# Mutating a nanobody against a Stephania pentatricopeptide repeat protein

The starting design is a 118-residue nanobody with no reliably predicted position on its target, a pentatricopeptide repeat-containing protein from Stephania (possibly a single domain of it). All structures and binding changes here are computed from modelled interfaces rather than measured.

Target: MIGGLAQHGHGREALNMFNHMLKEGVSPNHVALVSVLCACNHAGLVTEAKQYFSSMEESFGVEPKQEHYACMIDLLGRAGRLDEAMELVDNMPFEVTAPVWGCPPWCLKNS

Starting nanobody: QVQLVETGGGLVQPGGSLKLSCAASGSVRSIYRSGWYRQAPGKQRELVATMIGLIVVESEDSVKGRFTISRDNAKNTVYLQMNSLKPEDTAVYYCNARISRYDYRQYWGQGTQVTVSS

Modelled complex:
Amino acid sequence: MIGGLAQHGHGREALNMFNHMLKEGVSPNHVALVSVLCACNHAGLVTEAKQYFSSMEESFGVEPKQEHYACMIDLLGRAGRLDEAMELVDNMPFEVTAPVWGCPPWCLKNS
Amino acid sequence: QVQLVETGGGLVQPGGSLKLSCAASGSVRSIYRSGWYRQAPGKQRELVATMIGLIVVESEDSVKGRFTISRDNAKNTVYLQMNSLKPEDTAVYYCNARISRYDYRQYWGQGTQVTVSS
Repeated sequence: MIGGLAQHGHGREALNMFNHMLKEGVSPNHVALVSVLCACNHAGLVTEAKQYFSSMEESFGVEPKQEHYACMIDLLGRAGRLDEAMELVDNMPFEVTAPVWGCPPWCLKNS
Repeated sequence: QVQLVETGGGLVQPGGSLKLSCAASGSVRSIYRSGWYRQAPGKQRELVATMIGLIVVESEDSVKGRFTISRDNAKNTVYLQMNSLKPEDTAVYYCNARISRYDYRQYWGQGTQVTVSS
């Protein structure tokens, strides 16, 4: 649901839906978090994306994976925030095995 | 054990600003849910604003646009920036937190007084 809204240019609606889910006590999973970061990426919402990303492990118990990092790095890079993007690359807890500078393919599909 | 300590309250003129801080100490690794509540004399305690993680999920209508809840990701400190204060904002402000999404135990501070008067 959230991912479909992001892919069709309804980024603000996707964020509102995600935040409503949190308010109702529903725990987000990896897919929901990829979707909300994708929505932020499409809408250029750097501040919001950083808030979601920073909350993943400590607050939601969801370990950021390559897809989450890739979406953040792509967003920061396109926003001209290269120092911040490189900091994320340097801090990834795993080896780079796929393109780091792009959102997952499904995030960019239908945009 | 977890303790919450509020600071930053005081006397302020209408239209003024205050920034409240709530420091969490003890066995605190993270904060899952945090919020600010207030209780005016003779009234029930009411919600001011709530965060889950770093995300604001609720804010009372009467304070929207004037009060901003935030926290430092690296610190176990929750803030309430209060702008454009009005006499009706006079209350004791309490910090509330849940440390884990799997543990429903809530912690409360002892409160800090905010008084808005001429």

Residues are numbered sequentially along each chain, without an antibody numbering scheme. Every mutation is in the binder, and each variant is compared with the parent sequence, meaning the best design so far.

1. What happens when G53R puts a long, positive side chain into CDR2? The variant is predicted to bind worse. Neither it nor the parent sequence docks convincingly, so contacts cannot tell us why.

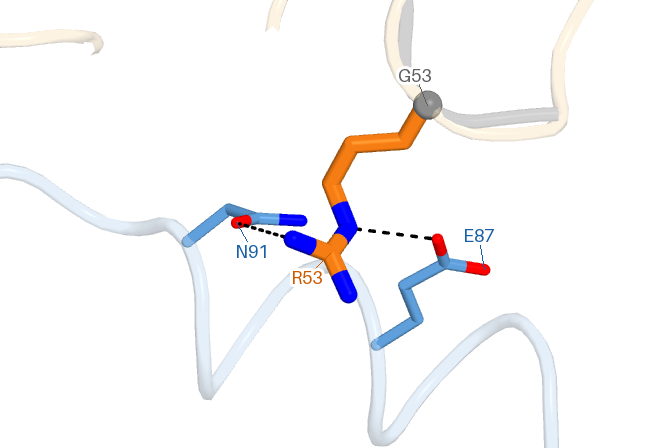
G53R near target E87 and N91, with the old binder overlaid on the new pose, the old residue gray, the new orange and the target's blue. In every panel, a dashed line is a polar contact in that particular model; the text goes by what most predictions agree on, which may be fewer bonds.

2. How about I52L, which only moves a branch in a hydrophobic CDR2 side chain? The predicted effect is negative. With both placements uncertain, the cause stays open.

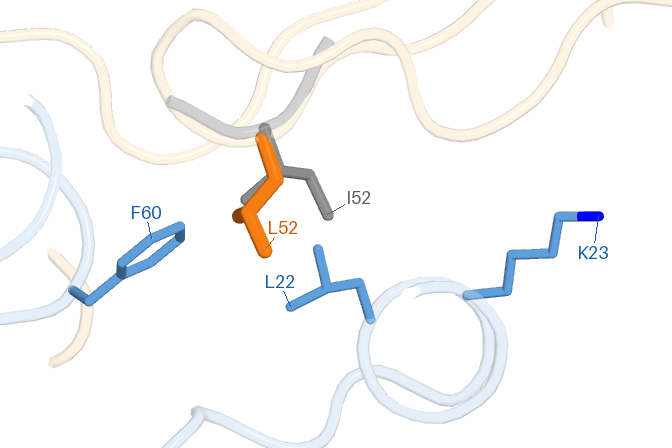
I52L with target L22, K23 and F60.

3. Does an aromatic ring suit CDR2, as in G53Y? This variant underperforms in silico. Tyrosine adds bulk and restricts the backbone, but there is no dependable interface in which to judge either effect.

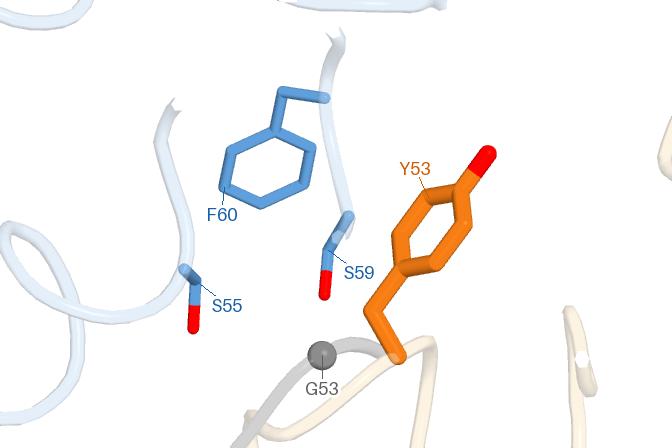
G53Y with target S55, S59 and F60.

4. What does removing a CDR1 charge with R33Q do? It is predicted to improve binding and is carried forward. The nanobody now adopts a definite pose, although its Q33 makes no consistent contact with the target. The benefit may therefore come from losing arginine's charge or bulk.

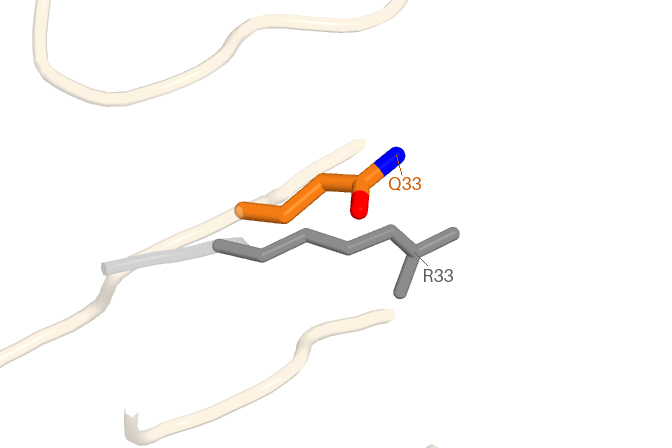
R33Q, with no target residue close enough to show.

5. Can one isomer stand in for another in CDR2, through I55L? The variant is predicted to bind far worse. Binder I55 rests against target L22, Y52 and F60, and with leucine the pose becomes uncertain. Since the two are similarly hydrophobic, this patch probably discriminates by shape.

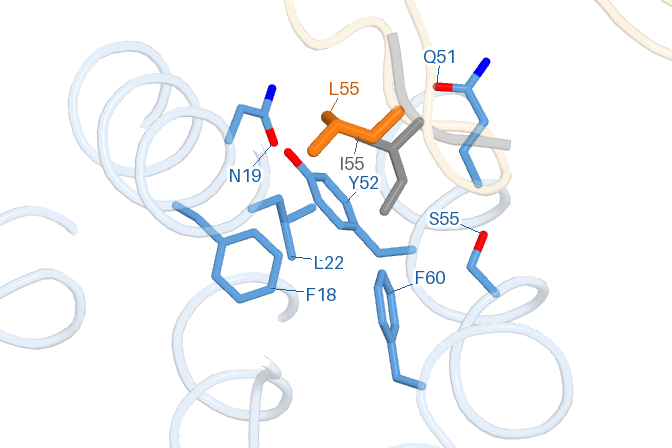
I55L amid target L22, Q51, Y52, S55 and F60.

6. What if L54N makes the neighboring CDR2 position polar? It outperforms in silico and joins the parent sequence. Binder L54 lies against target Q51, whereas N54 hydrogen-bonds to target S54 and keeps the backbone bond to target S55. An amide plausibly suits this polar stretch of helix. Elsewhere, binder N73 gains packing and a hydrogen bond with target E58, while binder V57 loses contact with target L22.

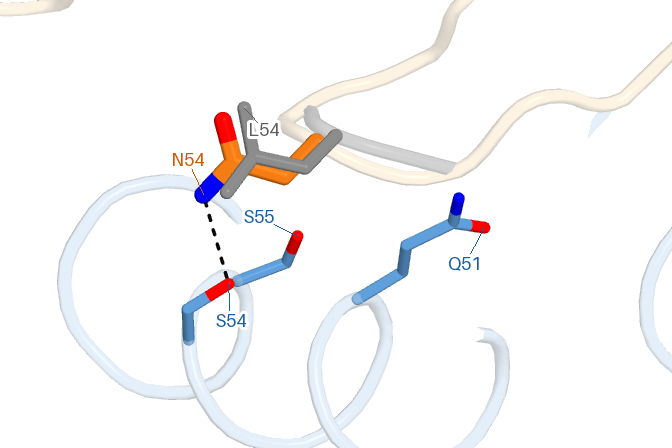
L54N with target Q51, S54 and S55.

7. How does trimming a CDR1 arginine with R29S turn out? It is predicted to be harmless, with no clear gain, and is not kept. Neither side chain engages the target consistently, which likely explains the indifference.

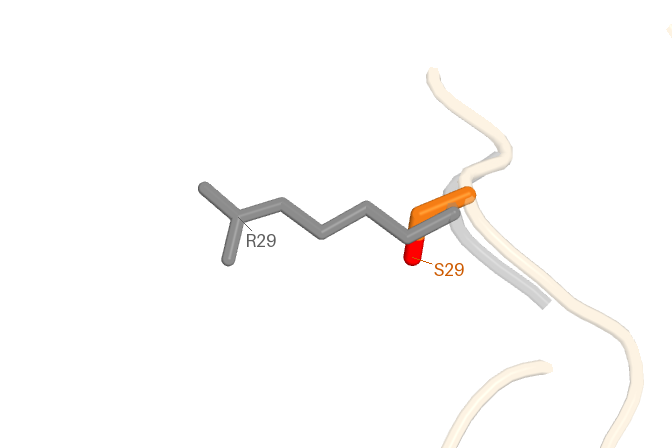
R29S, with no target residue within drawing range.

8. Does it matter if Y32F removes a hydroxyl from CDR1? The mutation is predicted to be very harmful. Binder Y32 leans on target F60, and although phenylalanine retains the ring, the variant has no trustworthy pose. The hydroxyl seems to matter, but this packing contact does not explain why.

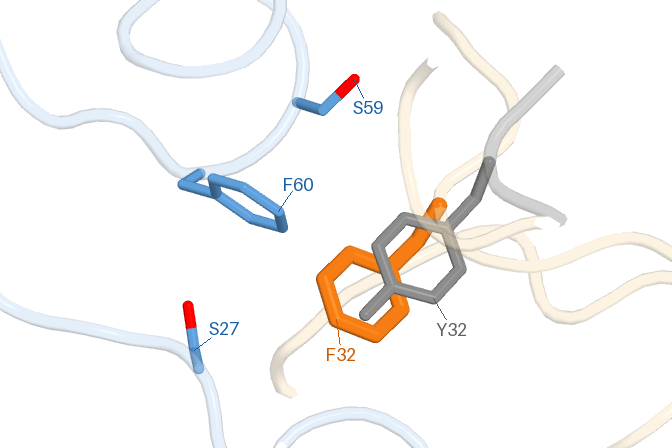
Y32F with target S27, S59 and F60.

9. What does G53R do in the present parent sequence? It is predicted to impair binding severely. Binder G53 just grazes target S55 and S59, and with arginine the docking becomes unreliable. Perhaps the loop, as it sits here, has no room for a large side chain.

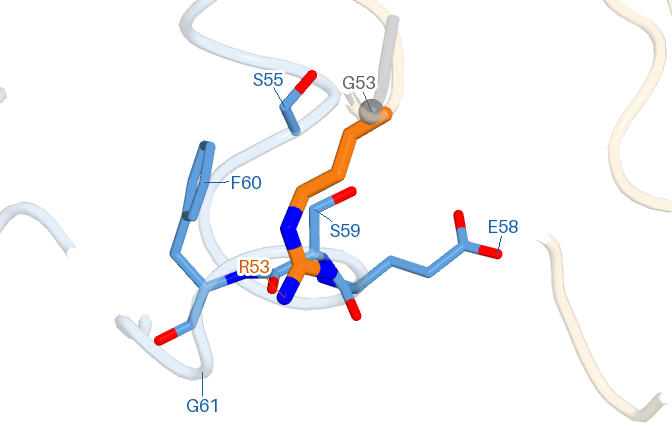
G53R with target S55, E58, S59 and F60.

10. And if S30A+G53N+N54S alters CDR1 and CDR2 together? The predicted effect is strongly negative. In the parent sequence, binder S30 brushes target E58, binder G53 skims the same helix, and binder N54 hydrogen-bonds to target S54 and S55. The variant cannot be placed with confidence. Crowding or disrupted hydrogen bonding could be responsible, but no mutation can be singled out.

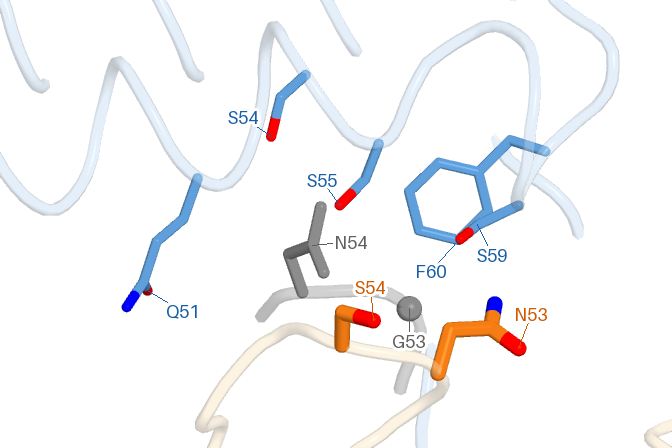
G53N+N54S with target Q51, S54, S55, S59 and F60.

11. How does S30N+Y32W+R101K fare, changing CDR1 and CDR3 while preserving each residue's chemical class? It underperforms in silico. Binder N30 still brushes target E58, W32 still meets target F60, and binder I52 gains contact with target K23. However, binder R101 lies against target F60 and hydrogen-bonds to the backbone of target S59 and F60, whereas K101 simply rests on target S27. Losing arginine's branched set of hydrogen-bond donors is a plausible cost, though it is not tested alone.

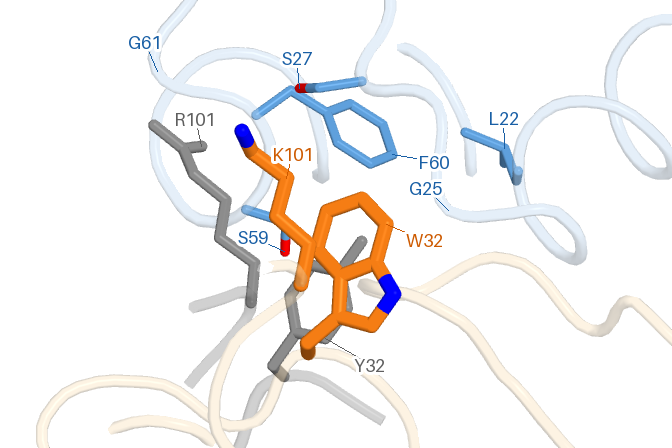
Y32W+R101K with target L22, S27, S59 and F60.

12. What comes of Y32F+N54S+E58R, which includes a charge reversal in CDR2? The variant is predicted to bind much worse. Binder E58 forms a salt bridge with target K23, which arginine would be expected to repel. The mutations also affect binder Y32, against target F60, and binder N54, bonded to target S54 and S55. No clear pose survives, but Y32F does that by itself, so the reversal's share is unknown.

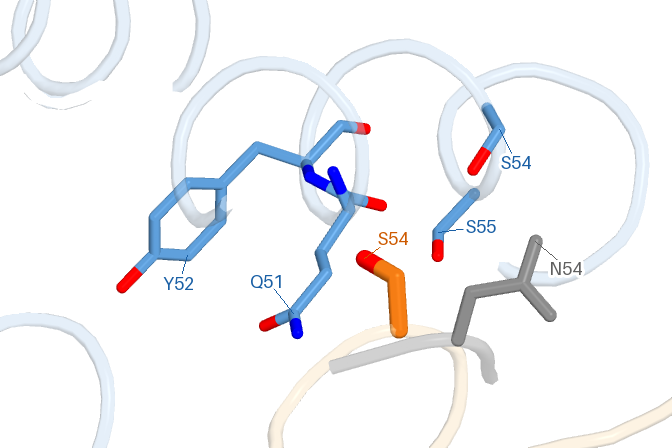
N54S with target Q51, Y52, S54 and S55.

13. What about G53R+I55Y+Y102D, which enlarges CDR2 residues and adds an acid to CDR3? It is predicted to bind far better and becomes the parent sequence. The pose shifts. Where glycine only skimmed the helix, binder R53 lies along target S59 and hydrogen-bonds to the backbone of target E58. Binder Y55 keeps isoleucine's contacts with target Q51 and F60, exchanging target Y52 and S55 for L22. Binder position 102 has no stable contact before or after. Binder Y32 and Q33 gain hydrogen bonds to the backbone of target F60 and L22 respectively, and framework L47 meets target K23. Meanwhile, binder N54 loses its bonds to the helix, and binder V57 leaves target N19. Since G53R alone is unfavorable, its companions may allow a pose that accommodates it, but the credit belongs to the combination.

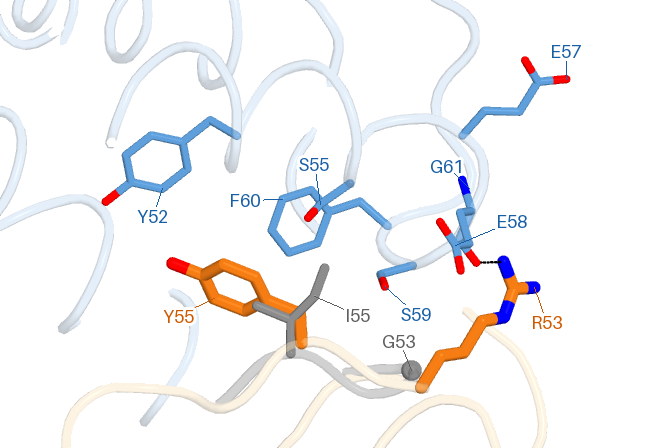
G53R+I55Y with target Y52, S55, E58, S59 and F60.

14. What follows when Y104A removes a ring from CDR3? The variant underperforms badly in silico. Binder Y104 hydrogen-bonds to the backbone of target S27, while alanine makes no lasting contact. This target loop apparently calls for reach and a polar tip.

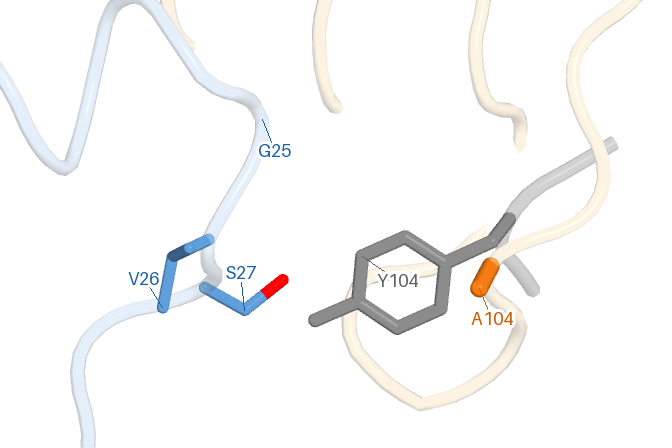
Y104A with target G25, V26 and S27.

15. Does an extra negative charge in CDR2, from S59D, make a difference? Predicted binding is about the same, and the parent sequence stays. Either side chain only grazes target K23. Binder T50 and E60 gain packing with that lysine, and binder R53 gains a hydrogen bond to the backbone of target E57, so added contacts need not mean a better design.

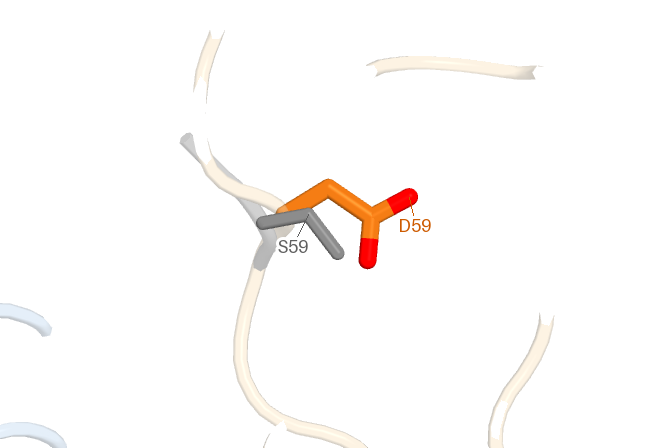
S59D, with no target residue near enough to draw.

16. Can a ring replace the CDR2 arginine, as in R53Y? This is predicted to impair binding greatly. Binder R53 contacts target S59 and bonds to the backbone of target E58, whereas tyrosine leaves the pose unresolved. Bulk alone seems insufficient, and a flexible hydrogen-bond donor may fit this helix end better.

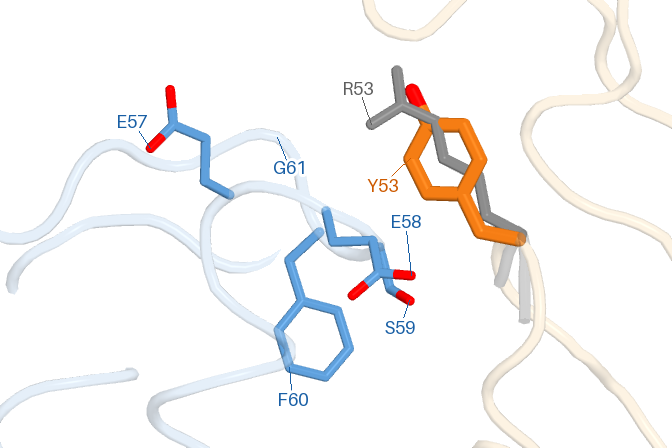
R53Y with target E57, E58, S59 and F60.

17. What does an amide bring to CDR2 through T50N? It is predicted to be harmful. Binder T50 scarcely reaches target K23, while N50 forms a hydrogen bond to the backbone of target L22. The contacts do not explain the loss, although burying an amide can cost more than its new bond repays.

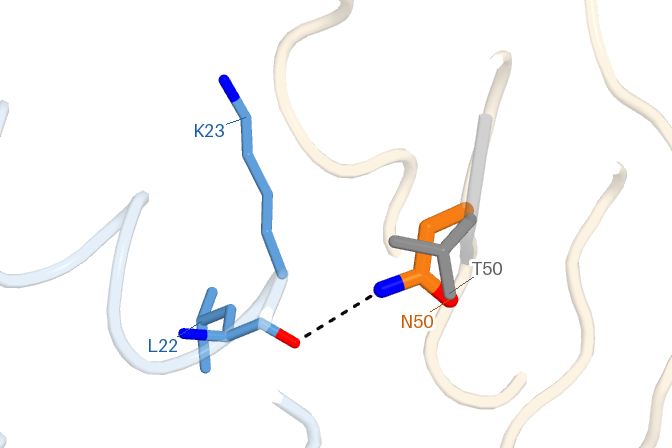
T50N with target L22 and K23.

18. How does CDR3 respond to R98H? The predicted effect is negative. Binder R98 hydrogen-bonds to target S27 and the backbone of target G25, while histidine makes only glancing contact with G25. Binder Y104 also loses its bond to the backbone of target S27, suggesting that the longer arginine both reaches this loop and helps position the tyrosine.

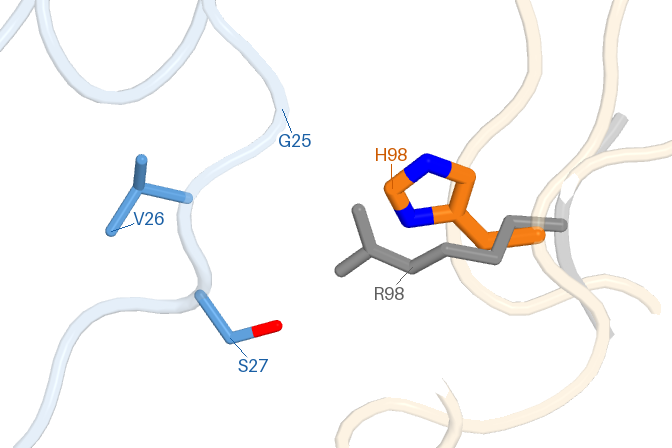
R98H with target G25, V26 and S27.

The best design overall is variant 13, which carries R33Q+G53R+L54N+I55Y+Y102D. It has a confidently modelled interface and is predicted to bind far better than the start.

Final nanobody: QVQLVETGGGLVQPGGSLKLSCAASGSVRSIYQSGWYRQAPGKQRELVATMIRNYVVESEDSVKGRFTISRDNAKNTVYLQMNSLKPEDTAVYYCNARISRDDYRQYWGQGTQVTVSS

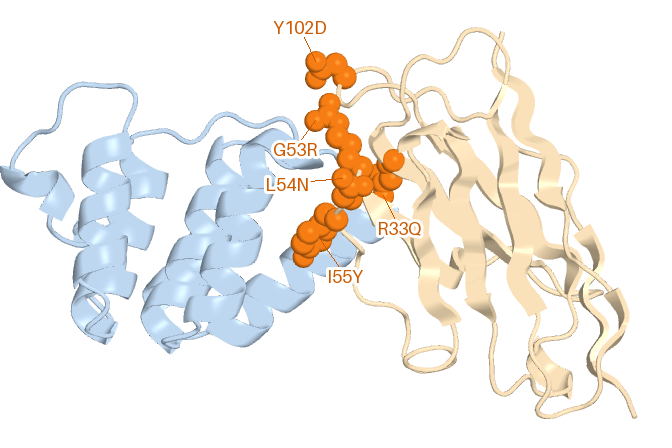
The final complex, with the target pale blue, the binder pale orange and side chains that differ from the start as orange spheres.

So what does this target want? The predictions favor hydrophobic and aromatic cover over target L22 and F60, supplied by binder Y32, I52, Y55 and V57. Beside that patch, target K23 is met by binder L47 and V57, the backbone of binder E58, and a salt bridge from binder E60. They also favor long polar side chains that reach the target's exposed backbone: glutamine at binder position 33, tyrosine at 32 and 104, and arginine at 98 and probably 101. Arginine at 53 is favored only in the company of I55Y+Y102D.

The predictions argue against removing the hydroxyl of binder Y32, shortening binder R98 or Y104, and putting leucine at binder position 55, tyrosine at 53 or asparagine at 50. Even a conservative mutation needs judging in the pose and sequence around it.